The target is an ABM domain-containing protein from Actinomycetes.

Target sequence: MTVGFVAFHYPGPEHFEEFVGRVRTACEFVRTRPACLTAECWVTADGEAVVTTGRFESAEALKAAFAAARDSGVITERDEREHRPREFFTLLSR

Starting antibody Fv, numbered sequentially along each chain: VH: QVQLVQSGAEVKKPGASVKVSCKAFGYTFTSYDMHWVRQAPGQGLEWVGWIYPKSGTTNYAQKFQGRVTMTRDTSISTAYMELSRLRSDDTAVYYCARLPSFVTDESIWGQGTMVTVSS VL: DIQMTQSPSSVSASVGDRVTIACRASESTSSELNWYQQRPGKAPQLLIYAAIFLDSGVPSRFSGSGSGTDFTLTINSLQPEDFATYYCQQNNRYPYTFGGGTKLEIK

In silico complex, binder last:
């Protein structure tokens, strides 16, 4: 079953562009993972959030890709540059 | 093998403090929040708070604010939870745990530390 | 704080039965809802994360459903090892909160 994800990051204004660069690097890493269909970096039009979206062929592939990203250090539980907690949603196709 | 190993049982008097340790094995200690959850005898699970080992940043449930302090020593991959001004209703098993989050879809729990506050 | 209410608080069932456990949040948790199994004297173990995804190694007789405020754990064809206490837990926002638990006992 194809699954998607969306994640919202809320970096402080003074860190915003630097944070976008880090998220782009994380997306590049995720795109290389087995069964990754898409991984993209966005910003909200109001400039408050950096957003990632992606799709994987299966939930197992999504789980494995994020495990690899954690092990490599491209994603971490927290980042001091964020002023609000992240939001993460796993998505199902309709 | 990924595991969390906690310090041994403690018996304390009301008004004292207790400090529980939690040593992590088999994963990058600094990459994941460490949560603390307690369970009074015969009761459910209660979240106490978390510490992020990389920065030392913490977040405590309001109920424990002012009485709990979470710290860590990254050189030995160990997290600590200290609870002060103990009361008899603090008697519980205290667990350290990794809980599901953006970074992890796994949950790993320590074996638990029984803290008994005799009244 | 998001309050989590589980029902029933206990249930008696036989091996082979189908059991459904409900969890209700006082505010939407979106899909940030986990289910744990706890056997006596042991630490909790994750069964389901993000409301519907089985943790690695969890038997397919377990399933989760729901979103927002209403969530369900279903166990099809109970096995002897399934008699334990079950907790839901939201991780949408701090403080993380657990349901009161559902004790599943052999009839």
């Amino acid at each position: 079953m194809t699954v998607g994800f969306v994640a919202f990051h809320y970096p402080g204004p003074e860190h915003f562009e630097e944070f976008v660069g880090r998220v782009r690097t994380a997306c590049e890493f995720v795109r290389t993972r087995p069964a990754c269909l898409t991984a993209e970096c966005w910003v909200t039009a109001d400039g408050e959030a950096v957003v990632t979206t992606g799709r994987f062929e299966s939930a197992e592939a999504l789980k494995a890709a994020f495990a690899a990203a954690r092990d490599s250090g491209v994603i971490t539980e927290r980042d001091e540059r964020e002023h609000r907690p992240r939001e993460f949603f796993t998505l199902l196709s309709r | 093998q990924v595991q969390l190993v906690q310090s041994g049982a403690e018996v304390k008097k009301p008004g004292a403090s207790v400090k529980v340790s939690c040593k992590a094995f088999g994963y990058t200690f600094t990459s994941y929040d460490m949560h603390w959850v307690r369970q009074a005898p015969g009761q459910g699970l209660e979240w106490v708070g978390w510490i992020y080992p990389k920065s030392g940043t913490t977040n405590y449930a309001q109920k424990f604010q002012g009485r709990v302090t979470m710290t860590r020593d990254t050189s030995i991959s160990t997290a600590y939870m200290e609870l002060s001004r103990l009361r008899s209703d603090d008697t519980a098993v205290y667990y350290c745990a990794r809980l599901p989050s953006f970074v992890t879809d796994e949950s790993i729990w320590g074996q638990g530390t029984m803290v008994t506050v005799s009244s | 704080d998001i309050q989590m209410t589980q029902s029933p608080s206990s249930v008696s069932a036989s091996v082979g039965d189908r059991v459904t456990i409900a969890c209700r949040a006082s505010e939407s948790t979106s899909s940030e809802l986990n289910w744990y199994q706890q056997r006596p004297g042991k630490a909790p173990q994750l069964l389901i994360y993000a409301a519907i995804f089985l943790d690695s190694g969890v038997p397919s007789r377990f399933s989760g459903s729901g979103s927002g405020t209403d969530f369900t754990l279903t166990i099809n064809s109970l096995q002897p090892e399934d008699f334990a206490t079950y907790y839901c837990q939201q991780n949408n926002r701090y403080p993380y909160t657990f349901g009161g638990g559902t004790k599943l006992e052999i009839k």

All structures and outcomes here are model predictions, and none has been measured.

The first candidate, light-chain Asp55→Leu in CDR-L2, ranks lower than the starting design, which stays the reference. Asp55 forms a salt bridge with Lys63 on a target helix, and leucine cannot supply that charge. This may explain the loss, though the mutant has no reliable pose to inspect.

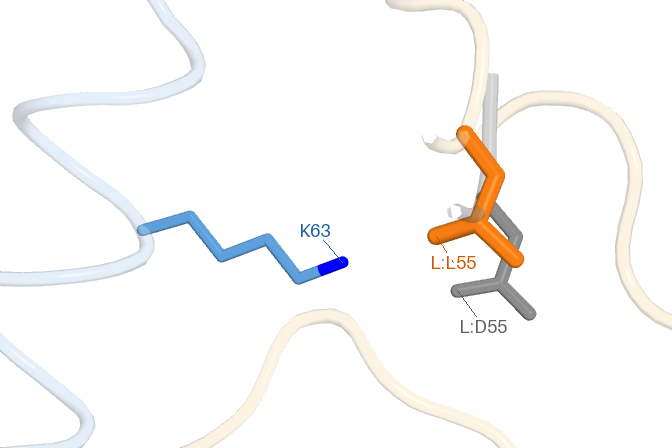
Light-chain Asp55→Leu near target Lys63, with the old side chain gray, the new one orange and the target's residues blue. Dashes in these pictures mark polar contacts in a single prediction; some don't hold up in repeat predictions, and the text doesn't count them.

Heavy-chain Tyr32→Glu in CDR-H1 is inferior by the score. The tyrosine lies against target Arg70 and hydrogen-bonds to it. Glutamate could in principle pair with arginine, but the complex is not placed with confidence, so a complementary charge is apparently no substitute for the ring.

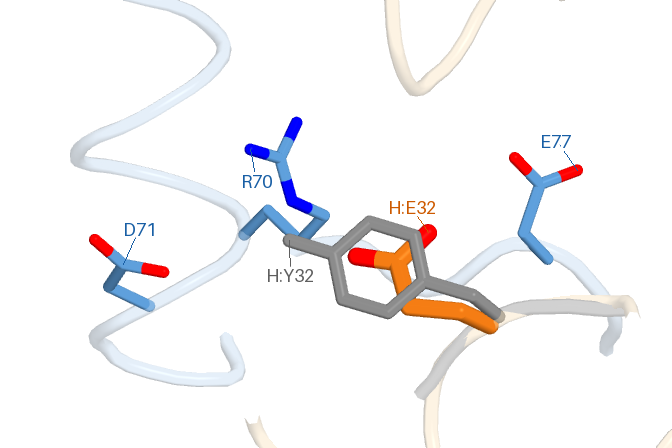
Heavy-chain Tyr32→Glu with target Arg70, Asp71 and Glu77.

Heavy-chain Phe102→Ile in CDR-H3 gives a large predicted gain and becomes the reference. Phenylalanine touches target Ala7, His9, Phe66, Ile75, Arg86 and Phe88, whereas isoleucine keeps only Arg86 and Phe88. Hydrogen bonds from heavy-chain Tyr32 to target Arg70 and from heavy-chain Ser101 to target Glu77 also go.

In exchange, light-chain Ser30 settles against target Glu87 and Phe88, and light-chain Ser31 makes a backbone-to-backbone hydrogen bond with that same Phe88. The smaller hydrophobic side chain plausibly lets CDR-L1 seat against this target strand.

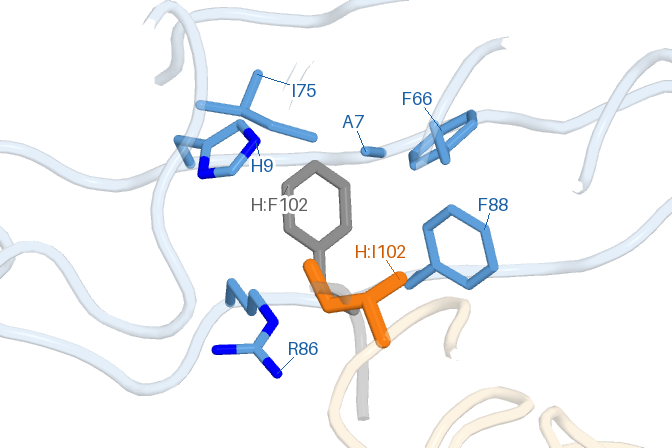
Heavy-chain Phe102→Ile among target Ala7, His9, Phe66, Ile75, Arg86 and Phe88.

With light-chain Ser30→Gln and Ser31→Arg together, computed binding goes down sharply. These CDR-L1 serines lie along target residues Glu87 to Thr90. Both hydrogen-bond to the backbone of target Phe88, and Ser31 also bonds to the backbone and side chain of target Thr90. Longer residues may not fit so close to the strand, but there is no dependable pose, and the two effects cannot be separated.

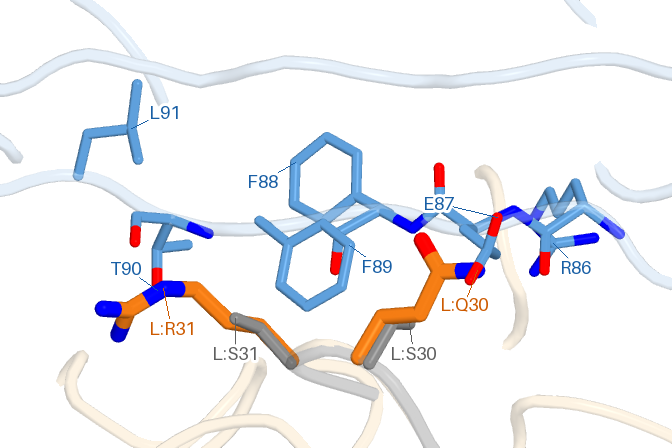
Light-chain Ser30→Gln and Ser31→Arg, laid onto the reference pose beside target residues Arg86 to Leu91.

Light-chain Asn92→Gln in CDR-L3 ranks far lower. The asparagine hydrogen-bonds to the backbone of Arg86, in the target loop just before the strand. Glutamine carries the same amide one methylene farther out, which may be the wrong reach in this reference, although the modelled complex is too uncertain to confirm it.

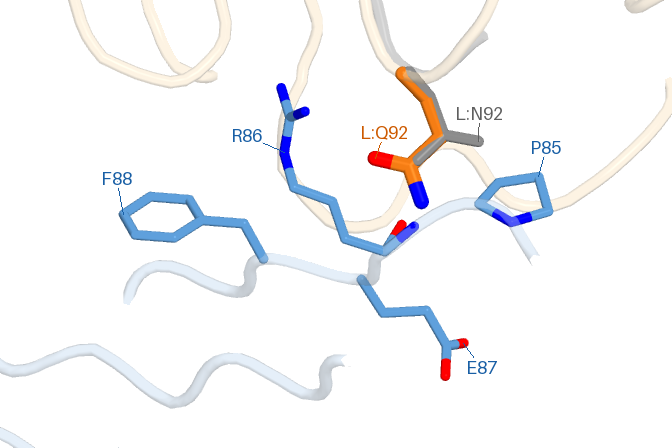
Light-chain Asn92→Gln, overlaid on the reference pose with target Pro85, Arg86, Glu87 and Phe88.

Combining light-chain Ser31→Asp and Asn92→Tyr produces a large predicted loss. Both original residues hydrogen-bond to target backbone, Ser31 at Phe88 and Thr90, and Asn92 at Arg86. A carboxylate near backbone carbonyls could be costly, as could a bulky ring replacing a small amide. No trustworthy pose emerges, and neither mutation can be blamed alone.

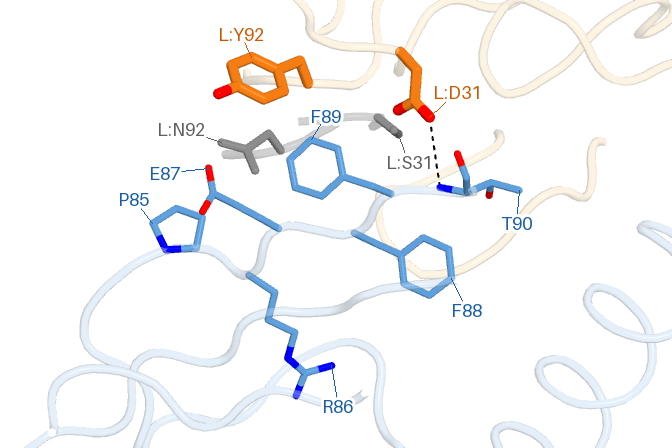
Light-chain Ser31→Asp and Asn92→Tyr alongside target residues Pro85 to Thr90.

Light-chain Ser31→Tyr on its own is inferior to the reference by the score. Tyrosine holds no stable contact with the target, so the serine's hydrogen bonds disappear, and neighbouring light-chain Ser30 loses its contact with target Glu87 and its bond to the Phe88 backbone. Light-chain Asp55 regains the salt bridge to target Lys63 seen in the starting design, which is evidently not enough. The ring seems too large for the serine's place on the strand.

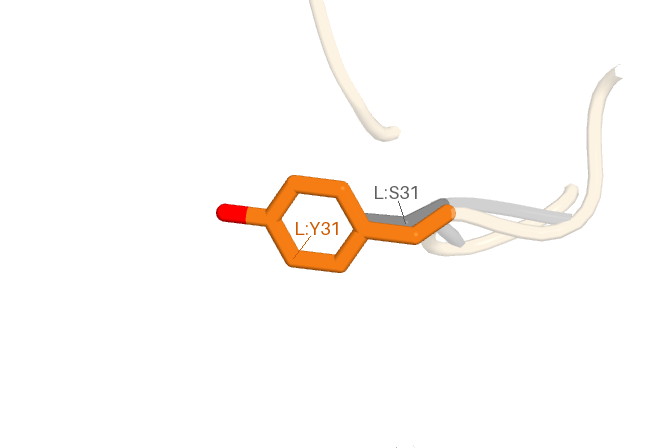
Light-chain Ser31→Tyr, with the reference binder laid onto the new pose and no target residue near enough to draw.

The candidate carrying light-chain Phe53→Leu and Arg93→Ser ranks far higher, and both mutations are carried forward. In CDR-L2, Phe53 rests on target Ala59, Leu62 and Thr90, while leucine rests on target Lys63 instead. In CDR-L3, Arg93 touches target Pro85, while serine has no lasting contact.

Elsewhere, heavy-chain Ser101 recovers its hydrogen bond to target Glu77, heavy-chain Ile102 trades target Arg86 for Phe66, and heavy-chain Asp33 no longer sits close to the like charge of target Glu77. The benefit may come from this wider adjustment, but which mutation drives it is unknown.

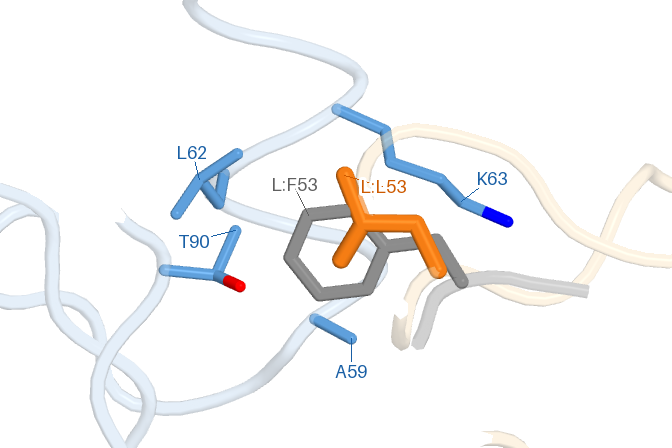
Light-chain Phe53→Leu with target Ala59, Leu62, Lys63 and Thr90.

Light-chain Ser56→Ile in CDR-L2 leaves computed binding about level, and the reference stands. Neither residue engages the target steadily in this background, so the added hydrophobic surface presumably has nothing to bury itself against.

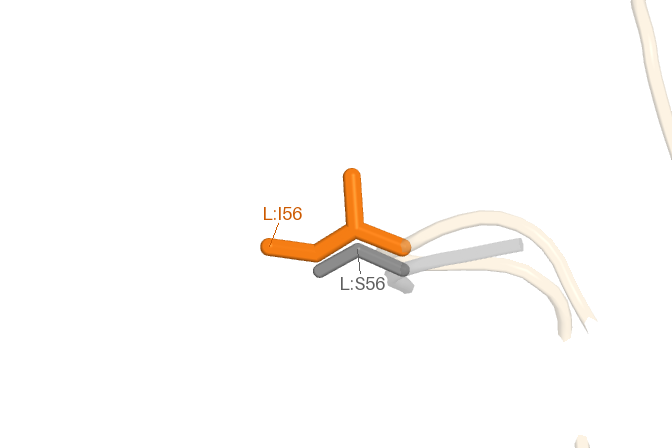
Light-chain Ser56→Ile, with no target residue within drawing distance.

Heavy-chain Val103→Arg paired with light-chain Tyr94→Trp is far inferior by the score. Val103, in CDR-H3, nestles among target Arg70, Ile75, Thr76 and Glu77, and its backbone hydrogen-bonds to that Arg70. The new arginine touches target Glu77 and Arg86, bringing two positive charges together. The salt bridge from light-chain Glu32 to target Arg86 is lost, as is the bond from heavy-chain Ser101 to target Glu77.

In CDR-L3, Tyr94 only grazes target Arg78, and tryptophan finds no steady partner. The contacts point toward the heavy-chain mutation, but this candidate does not isolate it.

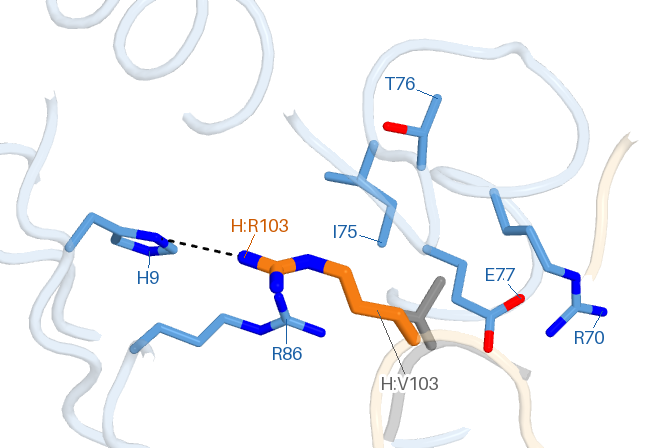
Heavy-chain Val103→Arg among target His9, Arg70, Ile75, Thr76, Glu77 and Arg86.

Heavy-chain Ile102→Phe with light-chain Ser31→His sends computed binding down steeply. The restored phenylalanine touches target Arg86 and Phe88, where isoleucine touches Phe66 and Phe88, and histidine keeps none of the serine's strand contacts. The pose shifts: heavy-chain Ser31 and Tyr32 meet target Arg70, while light-chain Ser30 loses its bond to the backbone of target Phe88. Either mutation could be unseating CDR-L1.

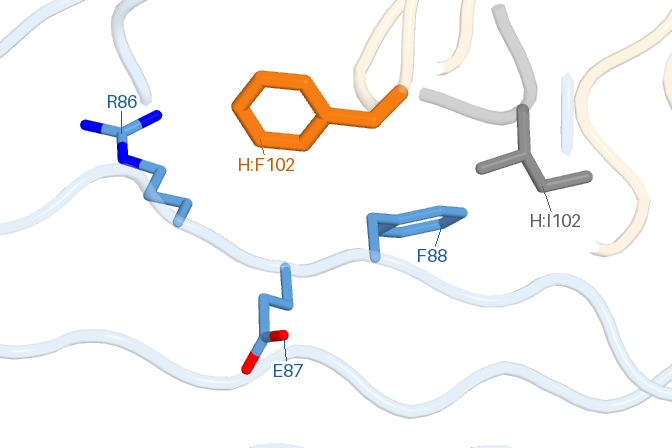
Heavy-chain Ile102→Phe near target Arg86, Glu87 and Phe88, with the reference binder laid onto the new pose.

Light-chain Ser31→Phe ranks far lower than the reference. Phenylalanine has no hydroxyl to reproduce the serine's bonds to target Thr90, and its bulk could disturb the backbone pairing with target Phe88. Without a reliable pose this remains an inference, but it agrees with the tyrosine result and with the paired candidates carrying arginine, aspartate or histidine here.

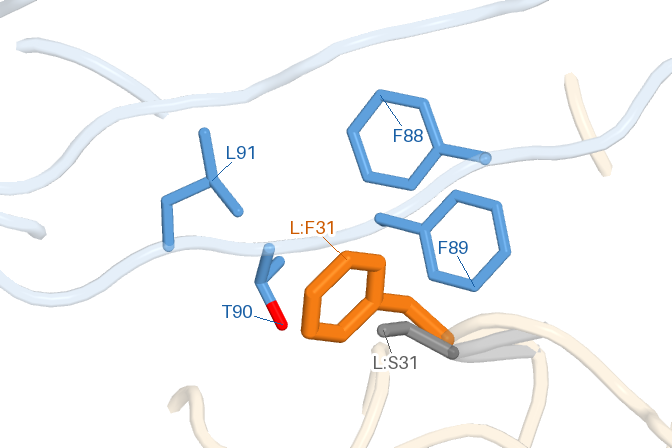
Light-chain Ser31→Phe, superimposed on the reference pose by target Phe88, Phe89, Thr90 and Leu91.

Heavy-chain Ser101→Met in CDR-H3 brings a large predicted loss. Methionine lies against target Arg70 and Glu77 but gives up the serine's hydrogen bond to the latter. Its neighbours change too, with heavy-chain Ile102 leaving target Phe66 and heavy-chain Val103 losing both its packing and its backbone bond to target Arg70. New contacts form, including heavy-chain Val103 with target Phe66, yet a small hydrogen-bond donor appears to suit this loop better.

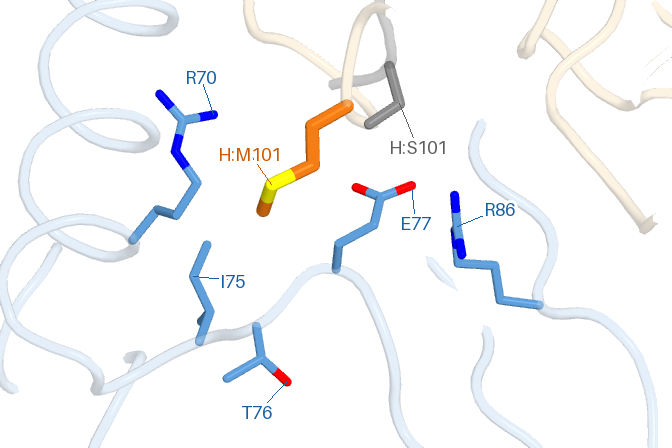
Heavy-chain Ser101→Met with target Arg70, Ile75, Thr76, Glu77 and Arg86.

Light-chain Asn92→Gln, now made alongside light-chain Leu53 and Ser93, is superior by the score and becomes the reference. In this background the asparagine only brushes target Pro85 and Arg86, and glutamine makes the hydrogen bond to the Arg86 backbone. The same mutation ranks far lower in the earlier background, where asparagine already has that bond. The extra length therefore seems useful only when there is a gap to span.

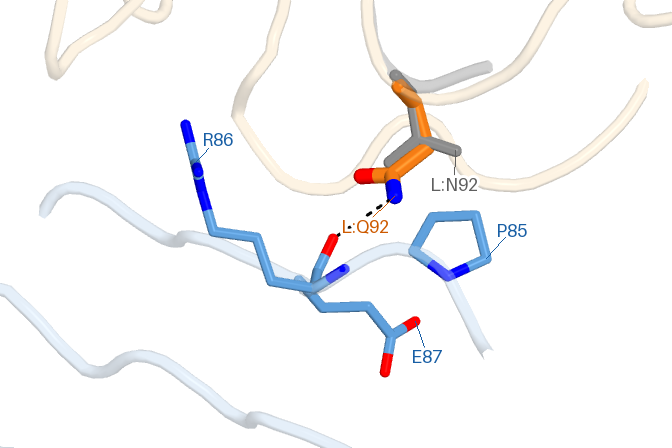
Light-chain Asn92→Gln beside target Pro85, Arg86 and Glu87.

Light-chain Ala50→Val in CDR-L2 ranks about the same and is not kept. Alanine's backbone hydrogen bond to target Thr90 gives way to valine packing against target Phe88 and Thr90. Heavy-chain Thr104 gains a bond to target Arg70, while light-chain Glu32 loses contact with target Phe88, and these changes may roughly cancel.

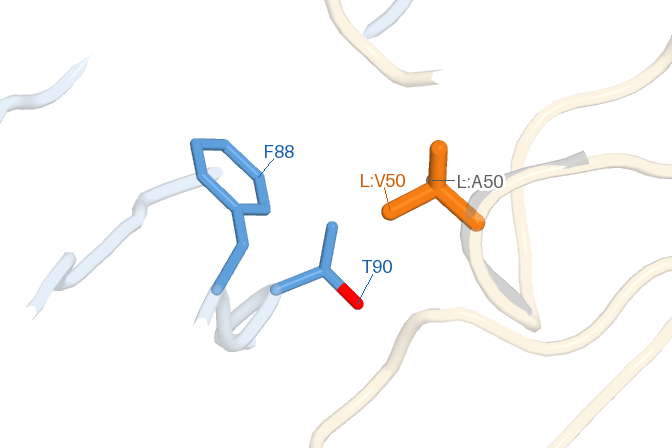
Light-chain Ala50→Val next to target Phe88 and Thr90.

The best design overall carries heavy-chain Phe102→Ile with light-chain Phe53→Leu, Asn92→Gln and Arg93→Ser. It ranks far higher than the start, and its interface is predicted with confidence.

Final sequence: VH: QVQLVQSGAEVKKPGASVKVSCKAFGYTFTSYDMHWVRQAPGQGLEWVGWIYPKSGTTNYAQKFQGRVTMTRDTSISTAYMELSRLRSDDTAVYYCARLPSIVTDESIWGQGTMVTVSS VL: DIQMTQSPSSVSASVGDRVTIACRASESTSSELNWYQQRPGKAPQLLIYAAILLDSGVPSRFSGSGSGTDFTLTINSLQPEDFATYYCQQNQSYPYTFGGGTKLEIK

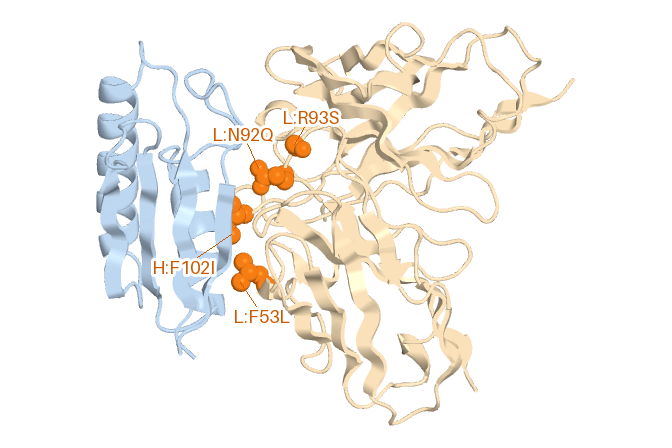
The whole final complex, with the target pale blue, the binder pale orange and the side chains that differ from the start as orange spheres.

Against this target, the predictions favor small polar residues along the strand from Glu87 to Thr90, supplied by light-chain Ser30 and Ser31. Target Arg86 takes a salt bridge from light-chain Glu32 and a hydrogen bond to its backbone from an amide at light-chain position 92, whose preferred length depends on the background. Aliphatic residues fit CDR-L2, with light-chain Ile52 against target Thr90 and Leu92, and light-chain Leu53 against target Lys63, though Leu53 is only assessed together with light-chain Ser93.

In the heavy chain, they favor compact hydrophobic residues at positions 102 and 103, facing target Phe66 and Phe88 and the target's Ile75 to Glu77 loop, respectively. Around them, heavy-chain Ser101 and Thr104 hydrogen-bond to target Glu77, heavy-chain Asp105 pairs with target Arg70, and heavy-chain Asp33 and Trp50 hold target Arg78. The predictions disfavor larger residues at light-chain position 31, methionine at heavy-chain 101, phenylalanine at heavy-chain 102 and, less certainly, a positive charge at heavy-chain 103 beside target Arg86.